# Side-chain replacements in a minibinder against archaeal TATA-box-binding protein

The target is the TATA-box-binding protein from Archaea.

Target sequence: MLKIDIQNIVATSTLAEKLDLDVIAKSLDKVEYEPEQFPGLVYRLKKPKTTILLFRSGKANCTGAKTTDEVEDAFNLVLRELKNIGINVVEKPDIIIQNIVAISDLGVEFNLNEVAVGLGLDKVEYEPEQFPGLVYKFNNPSVAFLIFGSGKIVCAGAKKIDDLSKAVDRLIAELSSLGLLY

Starting binder sequence: STGLIKFLARVYAVLEKHGVPDLPDAIQIASQVAIQPSREEKFQILKEYLEDNNIDISDDKINELLDLLQ

Folding the sequences together gives this model.
């Protein structure tokens, strides 16, 4: 059966109405804050292995997670740390998934020239001298694919795992209907 | 936008050329680079990653890769 292997989830949350990043940087040892170069505070977590960015507005970003549980764990860990140093933060953040990047293996090899012609030369980006593989994008929902001749694909842009799965199924159906899946 | 996926593809090509073909790793580094707010931060993170993998490419080549994220 086809498997979708999630490689990265980008998520956001609002942790407070505002954050004093100078106070946070002085109170926590494992953070990076260089406001002259980057307006956010960088909090690198080892477990889960993720990076949290904190902004003065109280907004936060999470990257590097491979599951939604890891996203939740990362935000909850940061919230606990902020509470422990006396910062007024929300009790439970509303987490919004912004992007999911995944790999799948279609189990067949492709002639990418044939795939480009079959999908439509005006609908693909195929520049083998500039990058490996072929780029093809759906719009509703917005999902982009990188298709390798080996049969591996990268799927990006989905905000829900279900949309990612449906987009992969739709790509497979289209390739099959064009006689490109052997 | 297709900038991230093209950047990811080119980073993977660099890894493959230097004998370390790791698509999951290319995805992770491309994602980390892409979220950085400044060109200088993107450059520094990518350069350090490549050096850690014993990949010595020119600063001009690194900048060509980063142009894909626009």
């Amino acid at each position: 059966m086809l498997k979708i292997d999630i490689q990265n989830i980008v998520a956001t949350s609002t942790l407070a109405e505002k954050l004093d990043l100078d106070v946070i940087a002085k109170s926590l040892d494992k953070v990076e804050y260089e406001p002259e170069q980057f307006p956010g505070l960088v909090y690198r977590l080892k477990k889960p292995k993720t990076t949290i960015l904190l902004f003065r507005s109280g907004k936060a970003n999470c990257t590097g997670a491979k599951t939604t549980d890891e996203v939740e764990d990362a935000f909850n860990l940061v919230l606990r740390e902020l509470k422990n140093i006396g910062i007024n933060v929300v009790e439970k953040p509303d987490i919004i998934i912004q992007n999911i990047v995944a790999i799948s293996d279609l189990g067949v090899e492709f002639n990418l020239n044939e795939v480009a012609v079959g999908l439509g030369l005006d609908k693909v980006e195929y520049e083998p001298e500039q990058f490996p593989g072929l780029v093809y994008k759906f719009n509703n929902p917005s999902v982009a694919f990188l298709i390798f001749g080996s049969g591996k694909i990268v799927c990006a842009g989905a905000k829900k795992i279900d949309d990612l799965s449906k987009a992969v199924d739709r790509l497979i159906a289209e390739l099959s209907s064009l006689g490109l899946l052997y | 936008s297709t900038g991230l996926i093209k950047f990811l593809a080119r980073v993977y090509a660099v890894l493959e050329k230097h004998g370390v073909p790791d698509l999951p790793d290319a995805i992770q580094i491309a994602s980390q680079v892409a979220i950085q707010p400044s060109r200088e931060e993107k450059f520094q993170i990518l350069k350090e990653y490549l050096e850690d993998n014993n990949i010595d490419i020119s600063d001009d080549k690194i900048n060509e890769l980063l142009d894909l994220l626009q």

All structures and effects described here are computed predictions, and none has been checked in the laboratory.

## Round 1: K6H

Binder Lys6, in helix 1, forms a salt bridge with target Glu125 and rests against target Phe131. Its replacement with histidine is predicted to be deleterious, so the starting design remains the parent sequence.

His6 still reaches Glu125, through a hydrogen bond, but leaves Phe131. Binder Thr2 also loses its hydrogen bond to Glu125, and binder Thr2 and Ile5 both lose contact with target Val135. Histidine, shorter and mostly uncharged, is probably a poorer partner for the carboxylate.

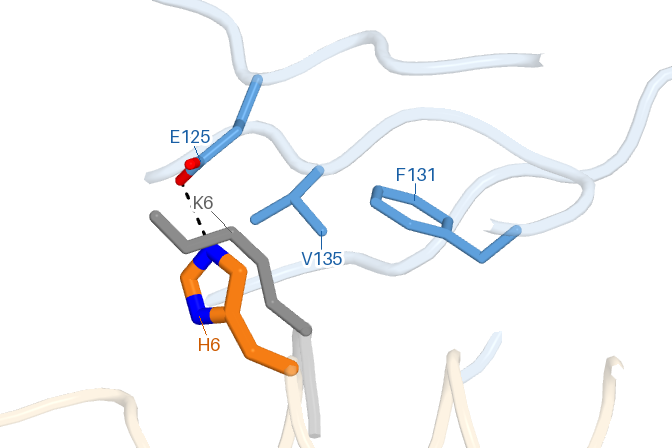
K6H with target Glu125, Phe131 and Val135, showing the old side chain in gray, the new one in orange and target residues in blue. The close-ups each come from a single predicted structure, whose polar contacts are dashed; the description keeps to bonds found in a majority of the models.

## Round 2: R10A

Alanine replaces Arg10 in binder helix 1, which hydrogen-bonds to the backbone of target Gln130 and lies against that residue and Phe131. The change is predicted to be neutral and is not kept.

Ala10 only grazes the target loop from Gln130 to Pro132. The arginine's contacts apparently add little, perhaps because ordering a long, flexible side chain offsets their benefit.

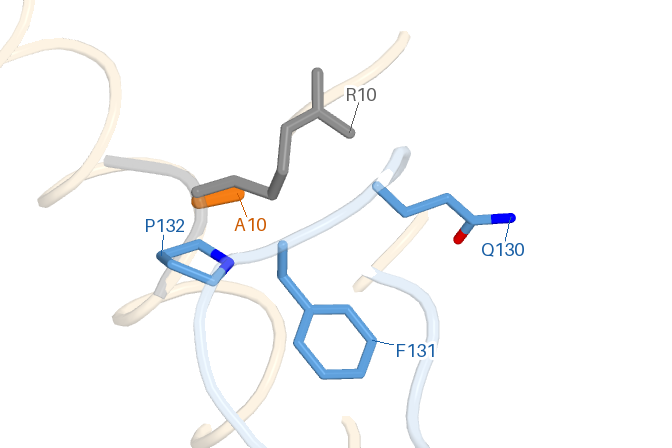
R10A beside target Gln130, Phe131 and Pro132.

## Round 3: P37D

Pro37, in the binder loop after helix 2, has no consistent contact with the target and is changed to aspartate. The predicted effect is positive, and P37D enters the parent sequence.

Asp37 has no consistent partner in this model either, so direct contacts do not explain the gain. Elsewhere, binder Gln32 now meets target Thr63, and binder Ile35 meets target Thr12 and Gln98. Binder Ala9 and Ala13 lose contact with target Pro132, as does binder Pro24 with target Ile103. Removing proline's backbone constraint may let helix 2 settle differently.

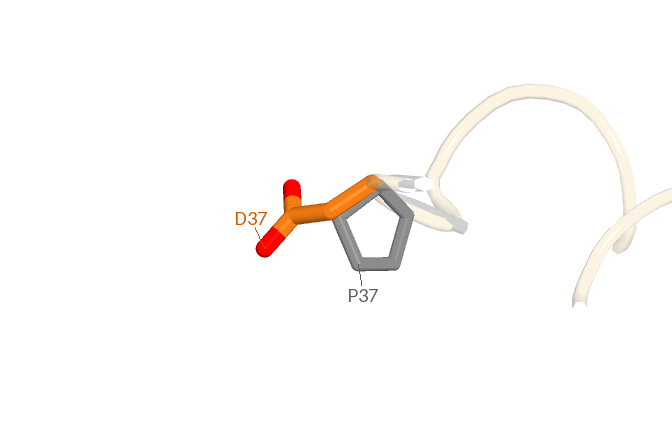
P37D, with the old binder superimposed on the new pose and no target residue near enough to draw.

## Round 4: Q36L

Binder Gln36, a loop residue in marginal contact with target Phe38, Leu53, Phe55 and Asn61, becomes leucine. Predicted binding is essentially unchanged, and glutamine stays.

Leu36 settles against Phe38. An aliphatic group suits an aromatic neighbor, but this contact may only compensate for whatever the glutamine provides.

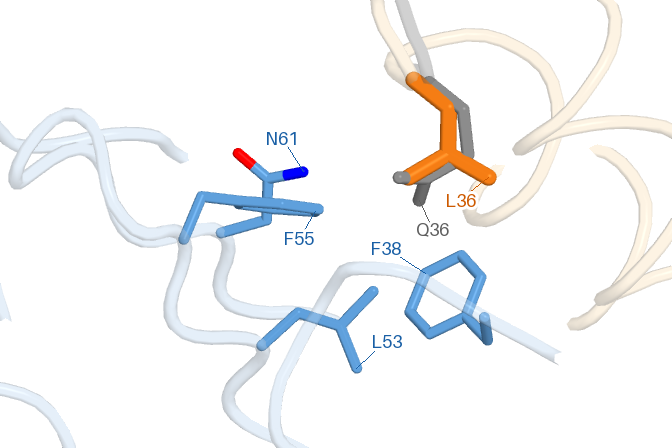
Q36L among target Phe38, Leu53, Phe55 and Asn61.

## Round 5: E16W

This round puts tryptophan in place of Glu16, a residue of binder helix 1 that just brushes target Pro132. The replacement is predicted to destabilize the complex greatly and is discarded.

Trp16 finds no lasting partner. Binder Tyr12 and Ala13 gain contact with target Phe131, and binder Asp37 pairs with target Lys59. However, binder Arg10 loses its packing against target Gln130 and Phe131, and binder Ile27 leaves target Val154. The bulky ring may disturb how the helices sit, although these shifts do not clearly account for so large a loss.

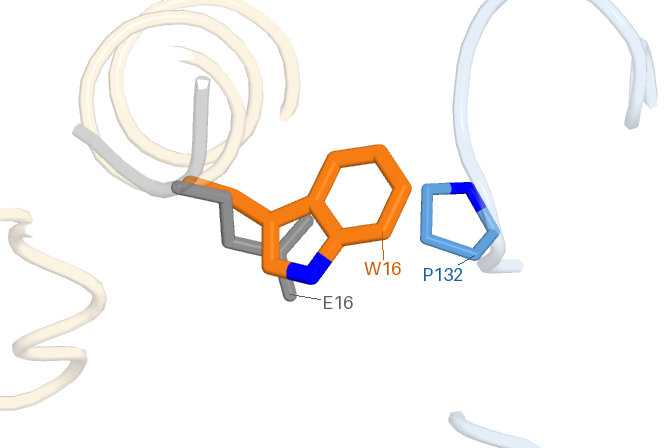
E16W near target Pro132.

## Round 6: S31R

Ser31, in binder helix 2, hydrogen-bonds to Asn8 on a target strand. With arginine here, predicted binding is much weaker, and the parent sequence keeps serine.

Arg31 loses the hydrogen bond and only skims target Asn8, Val10, Asn99 and Val101. Binder Ile5, Ile27 and Gln28 lose contact with target Val154, Ile103 and Asn8, respectively. Meanwhile, binder Leu8 gains target Val154, and binder Ala9 and Arg10 gain target Pro132. Arginine is probably too long for the space between helix and sheet, and displaces the binder.

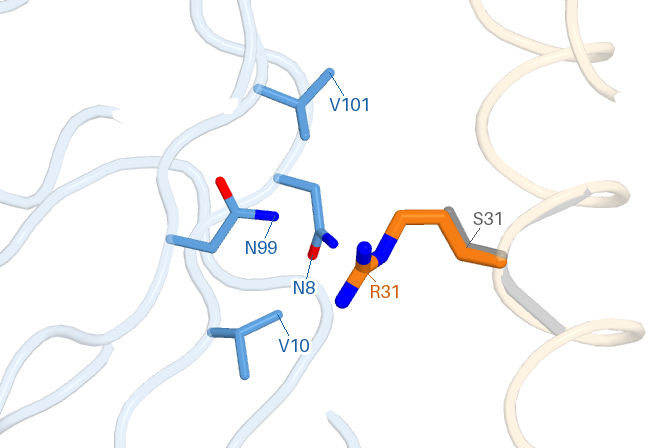
S31R with target Asn8, Val10, Asn99 and Val101, the old binder superimposed on the new pose.

## Round 7: I35V

At the end of binder helix 2, Ile35 contacts target Val10, Thr12, Asn61 and Gln98. Shortening it to valine is predicted to be beneficial, and I35V joins P37D in the parent sequence.

Val35 keeps Val10 and Asn61 while giving up Thr12 and Gln98, and binder Gln36 gains a hydrogen bond to Asn61. The smaller branched side chain may let the adjoining loop approach the sheet more closely.

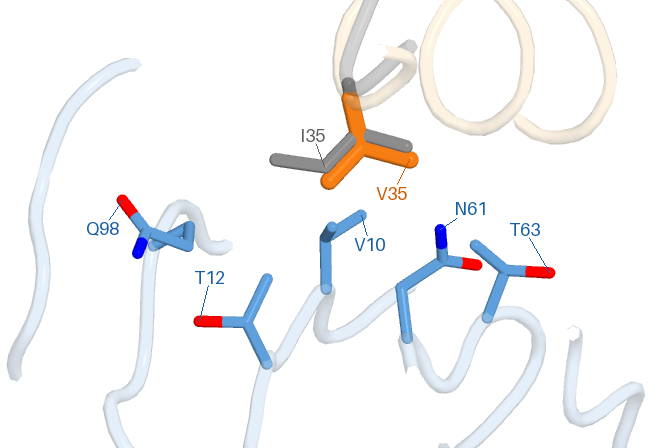
I35V with target Val10, Thr12, Asn61, Thr63 and Gln98.

## Round 8: T2V

Thr2, at the start of binder helix 1, hydrogen-bonds to target Glu125 and touches target Val135 and Lys137. Exchanging it for the similarly shaped valine has no appreciable predicted effect, so threonine remains.

Of those partners, Val2 retains only Lys137. New contacts link binder Ile5, Ala13 and Asp37 to target Ala156, Phe131 and Lys59, respectively. Either these compensate or the hydroxyl contributes little.

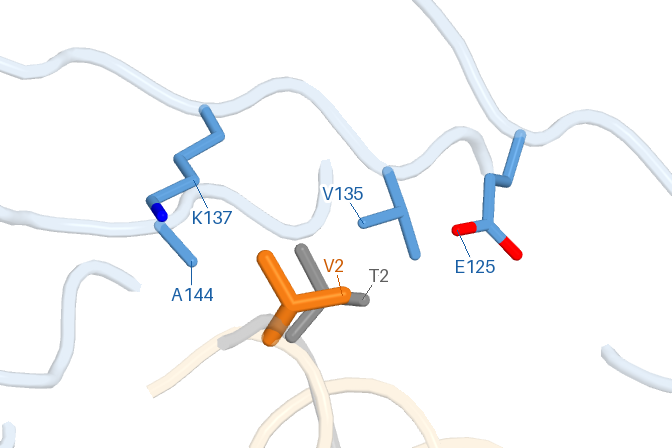
T2V with target Glu125, Val135, Lys137 and Ala144.

## Round 9: K6R

Binder Lys6, salt-bridged to target Glu125, now becomes arginine. The replacement is predicted to be neutral, and the parent sequence is unchanged.

Arg6 preserves the salt bridge. Binder Ile5, Leu8 and Ala13 gain some packing, while binder Thr2 and Pro24 lose some. Together with the histidine result, this suggests that a long, positively charged side chain matters more than its exact shape.

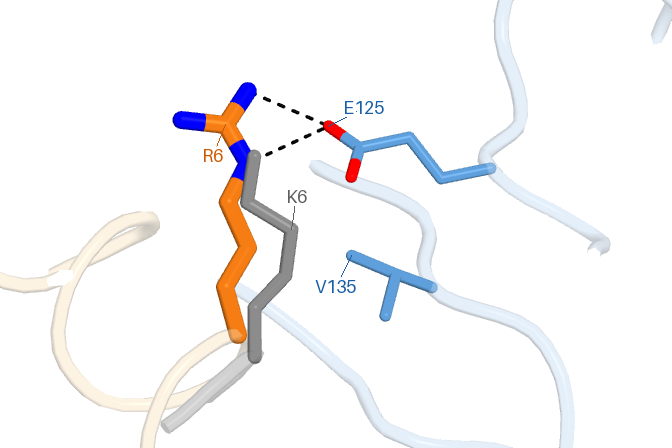
K6R beside target Glu125 and Val135.

## Round 10: Q44H

Histidine is introduced in binder helix 3 at Gln44, which lies just within reach of target Gln37. Predicted binding is about the same, and the replacement is not carried forward.

His44 hydrogen-bonds to the backbone of Gln37 and leans on both Gln37 and target Phe38. A hydrogen bond on this loop may simply replace one with water, leaving little net gain.

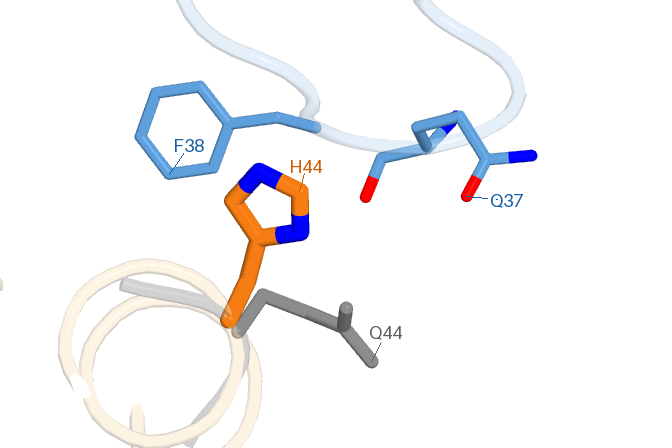
Q44H next to target Gln37 and Phe38.

## Round 11: A13S

Ala13, in binder helix 1, lightly touches target Gln130, Phe131 and Pro132. Serine is predicted to neither stabilize nor destabilize the complex, so alanine stays.

Ser13 has only a faint contact with Pro132. Its hydroxyl finds no target partner and is presumably small enough to fit without strain.

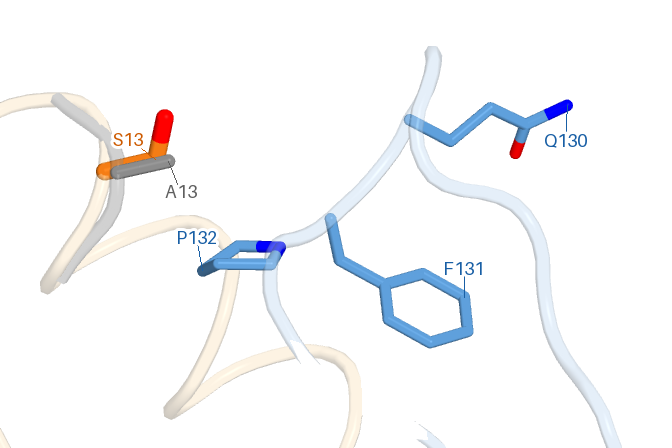
A13S facing target Gln130, Phe131 and Pro132.

## Round 12: Q36S

Serine replaces binder Gln36, the loop residue that now hydrogen-bonds to target Asn61. The predicted effect is strongly negative, and glutamine is retained.

Ser36 scarcely reaches Asn61 and the hydrogen bond disappears, although binder Asp37 gains a salt bridge to target Lys59. Leucine, whose side chain cannot hydrogen-bond, is tolerated in round 4, so serine may simply be too short to engage this surface. That comparison is tentative because the leucine variant lacks I35V.

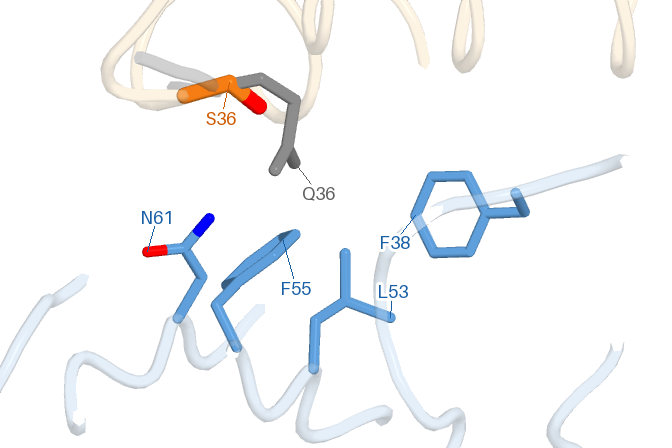
Q36S among target Phe38, Leu53, Phe55 and Asn61.

## Round 13: Q28N

Gln28, in binder helix 2, hydrogen-bonds to the backbone of target Gln7 and lies against target Asn8. The shorter asparagine is predicted to be neutral and is not adopted.

Asn28 hydrogen-bonds to Asn8 instead, binder Ser31 loses its own bond to Asn8, and binder Lys6 gains contact with target Val135. This polar patch seems able to rearrange at little cost.

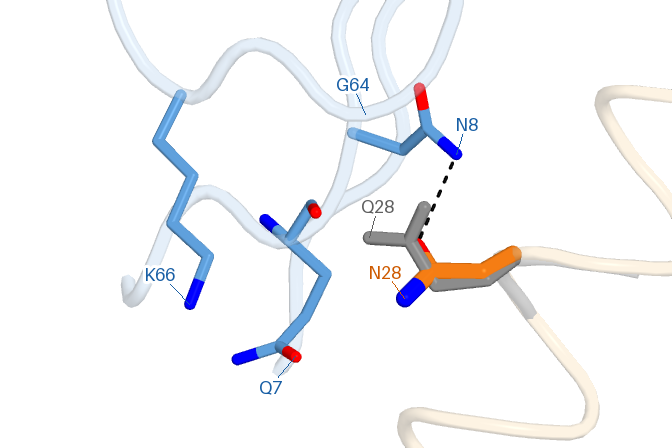
Q28N with target Gln7, Asn8, Gly64 and Lys66.

## Round 14: S31D

Binder Ser31, hydrogen-bonded to target Asn8, is changed to aspartate. Predicted binding is comparable to that of the parent sequence, which keeps serine.

Asp31 hydrogen-bonds to target Asn8 and Asn99 and touches target Val10, while binder Asp37 pairs with target Lys59. Unlike arginine, aspartate appears short enough to fit, but the cost of partly burying its charge may cancel the added bonding.

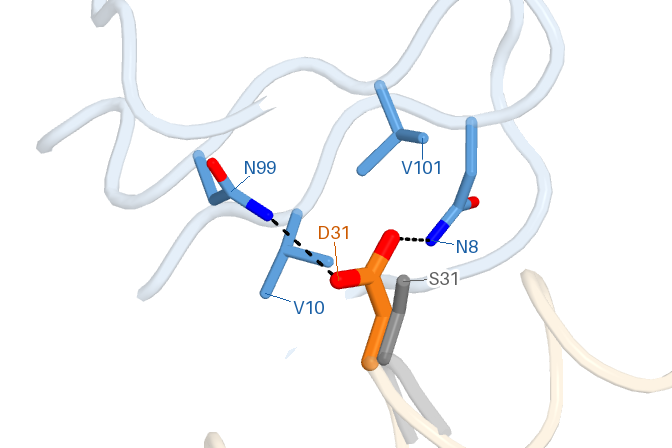
S31D with target Asn8, Val10, Asn99 and Val101.

## Round 15: L4F

Leu4, in binder helix 1, makes only glancing contact with target Asn99. Its replacement with phenylalanine is predicted to stabilize the complex, and L4F is added to the parent sequence.

Phe4 lies against target Val101 and Ala156. The larger ring probably covers a nonpolar patch of the sheet that leucine does not reach, extending the hydrophobic interface.

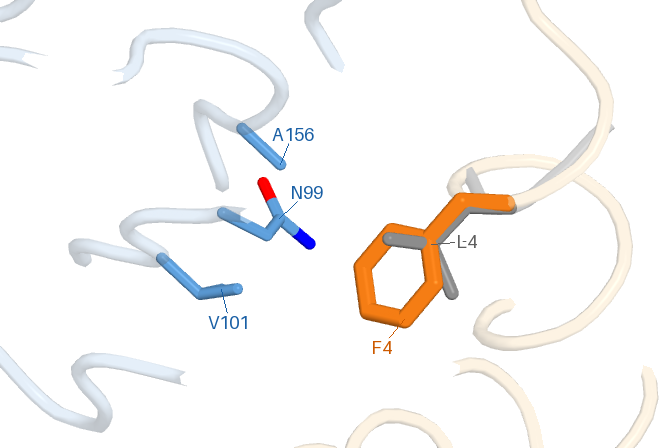
L4F with target Asn99, Val101 and Ala156.

## Round 16: E16Q

Binder Glu16, at the fringe of target Pro132, becomes glutamine, which is similar in size but uncharged. The predicted effect is negligible, and glutamate stays.

Gln16 has the same slight contact with Pro132. Charge seems unimportant here, which points to bulk or hydrophobicity as the problem with tryptophan.

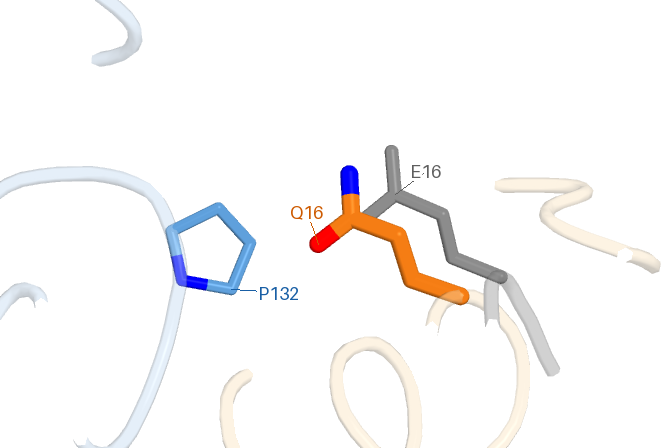
E16Q near target Pro132.

## Round 17: Q32E

Gln32, in binder helix 2, rests on target Thr63. Glutamate at this position is predicted to be neutral, leaving the parent sequence as it is.

Glu32 keeps the Thr63 contact, which probably depends on the side chain's shape more than its charge.

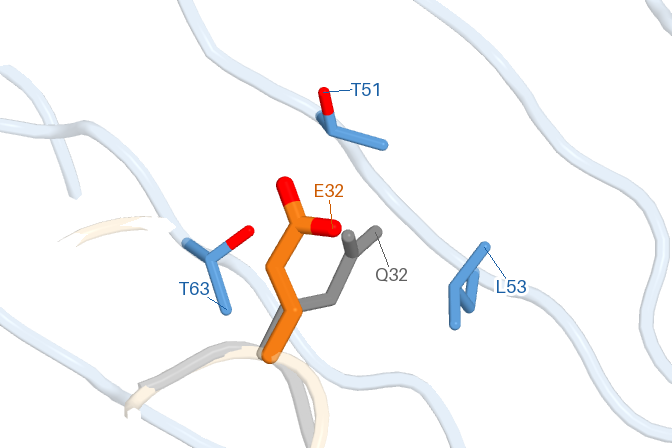
Q32E with target Thr51, Leu53 and Thr63.

## The resulting design: L4F, I35V and P37D

The best design carries L4F, I35V and P37D. Its predicted binding is much stronger than that of the starting design, and its interface is modelled with confidence.

Final binder sequence: STGFIKFLARVYAVLEKHGVPDLPDAIQIASQVAVQDSREEKFQILKEYLEDNNIDISDDKINELLDLLQ

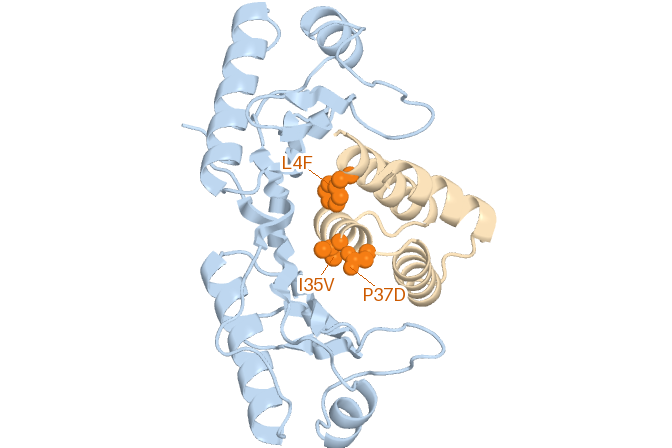
The whole final complex, with the target in pale blue, the binder in pale orange and the side chains that differ from the start as orange spheres.

## What the predictions favor for this target

The predictions favor a hydrophobic face laid across the target's sheet. Binder Phe4, Ile5, Leu8, Ala9, Tyr12, Leu23 and Ile27 cover a surface that includes target Val101, Ile103, Phe131, Leu146, Phe148, Val154 and Ala156. Of these binder positions, only 4 is varied, and there an aromatic ring is preferred to leucine. In the final model, binder Glu41 and Ile45 also meet the target loop at Phe38.

Around this face, side-chain size appears decisive. Binder position 6 favors lysine or arginine opposite target Glu125, and position 31 a short polar residue beside target Asn8. Valine is preferred to isoleucine at 35, and position 36 appears to need reach, such as glutamine provides toward target Asn61. Aspartate is preferred to proline at 37. It pairs with target Lys59 in the final model, but that salt bridge also appears in neutral and deleterious variants and may not be the source of the benefit.

The predictions argue against histidine at binder position 6, tryptophan at 16, arginine at 31 and serine at 36. Positions 2, 10, 13, 28, 32 and 44 tolerate the replacements tried, and extra hydrogen bonds alone do not ensure stronger predicted binding.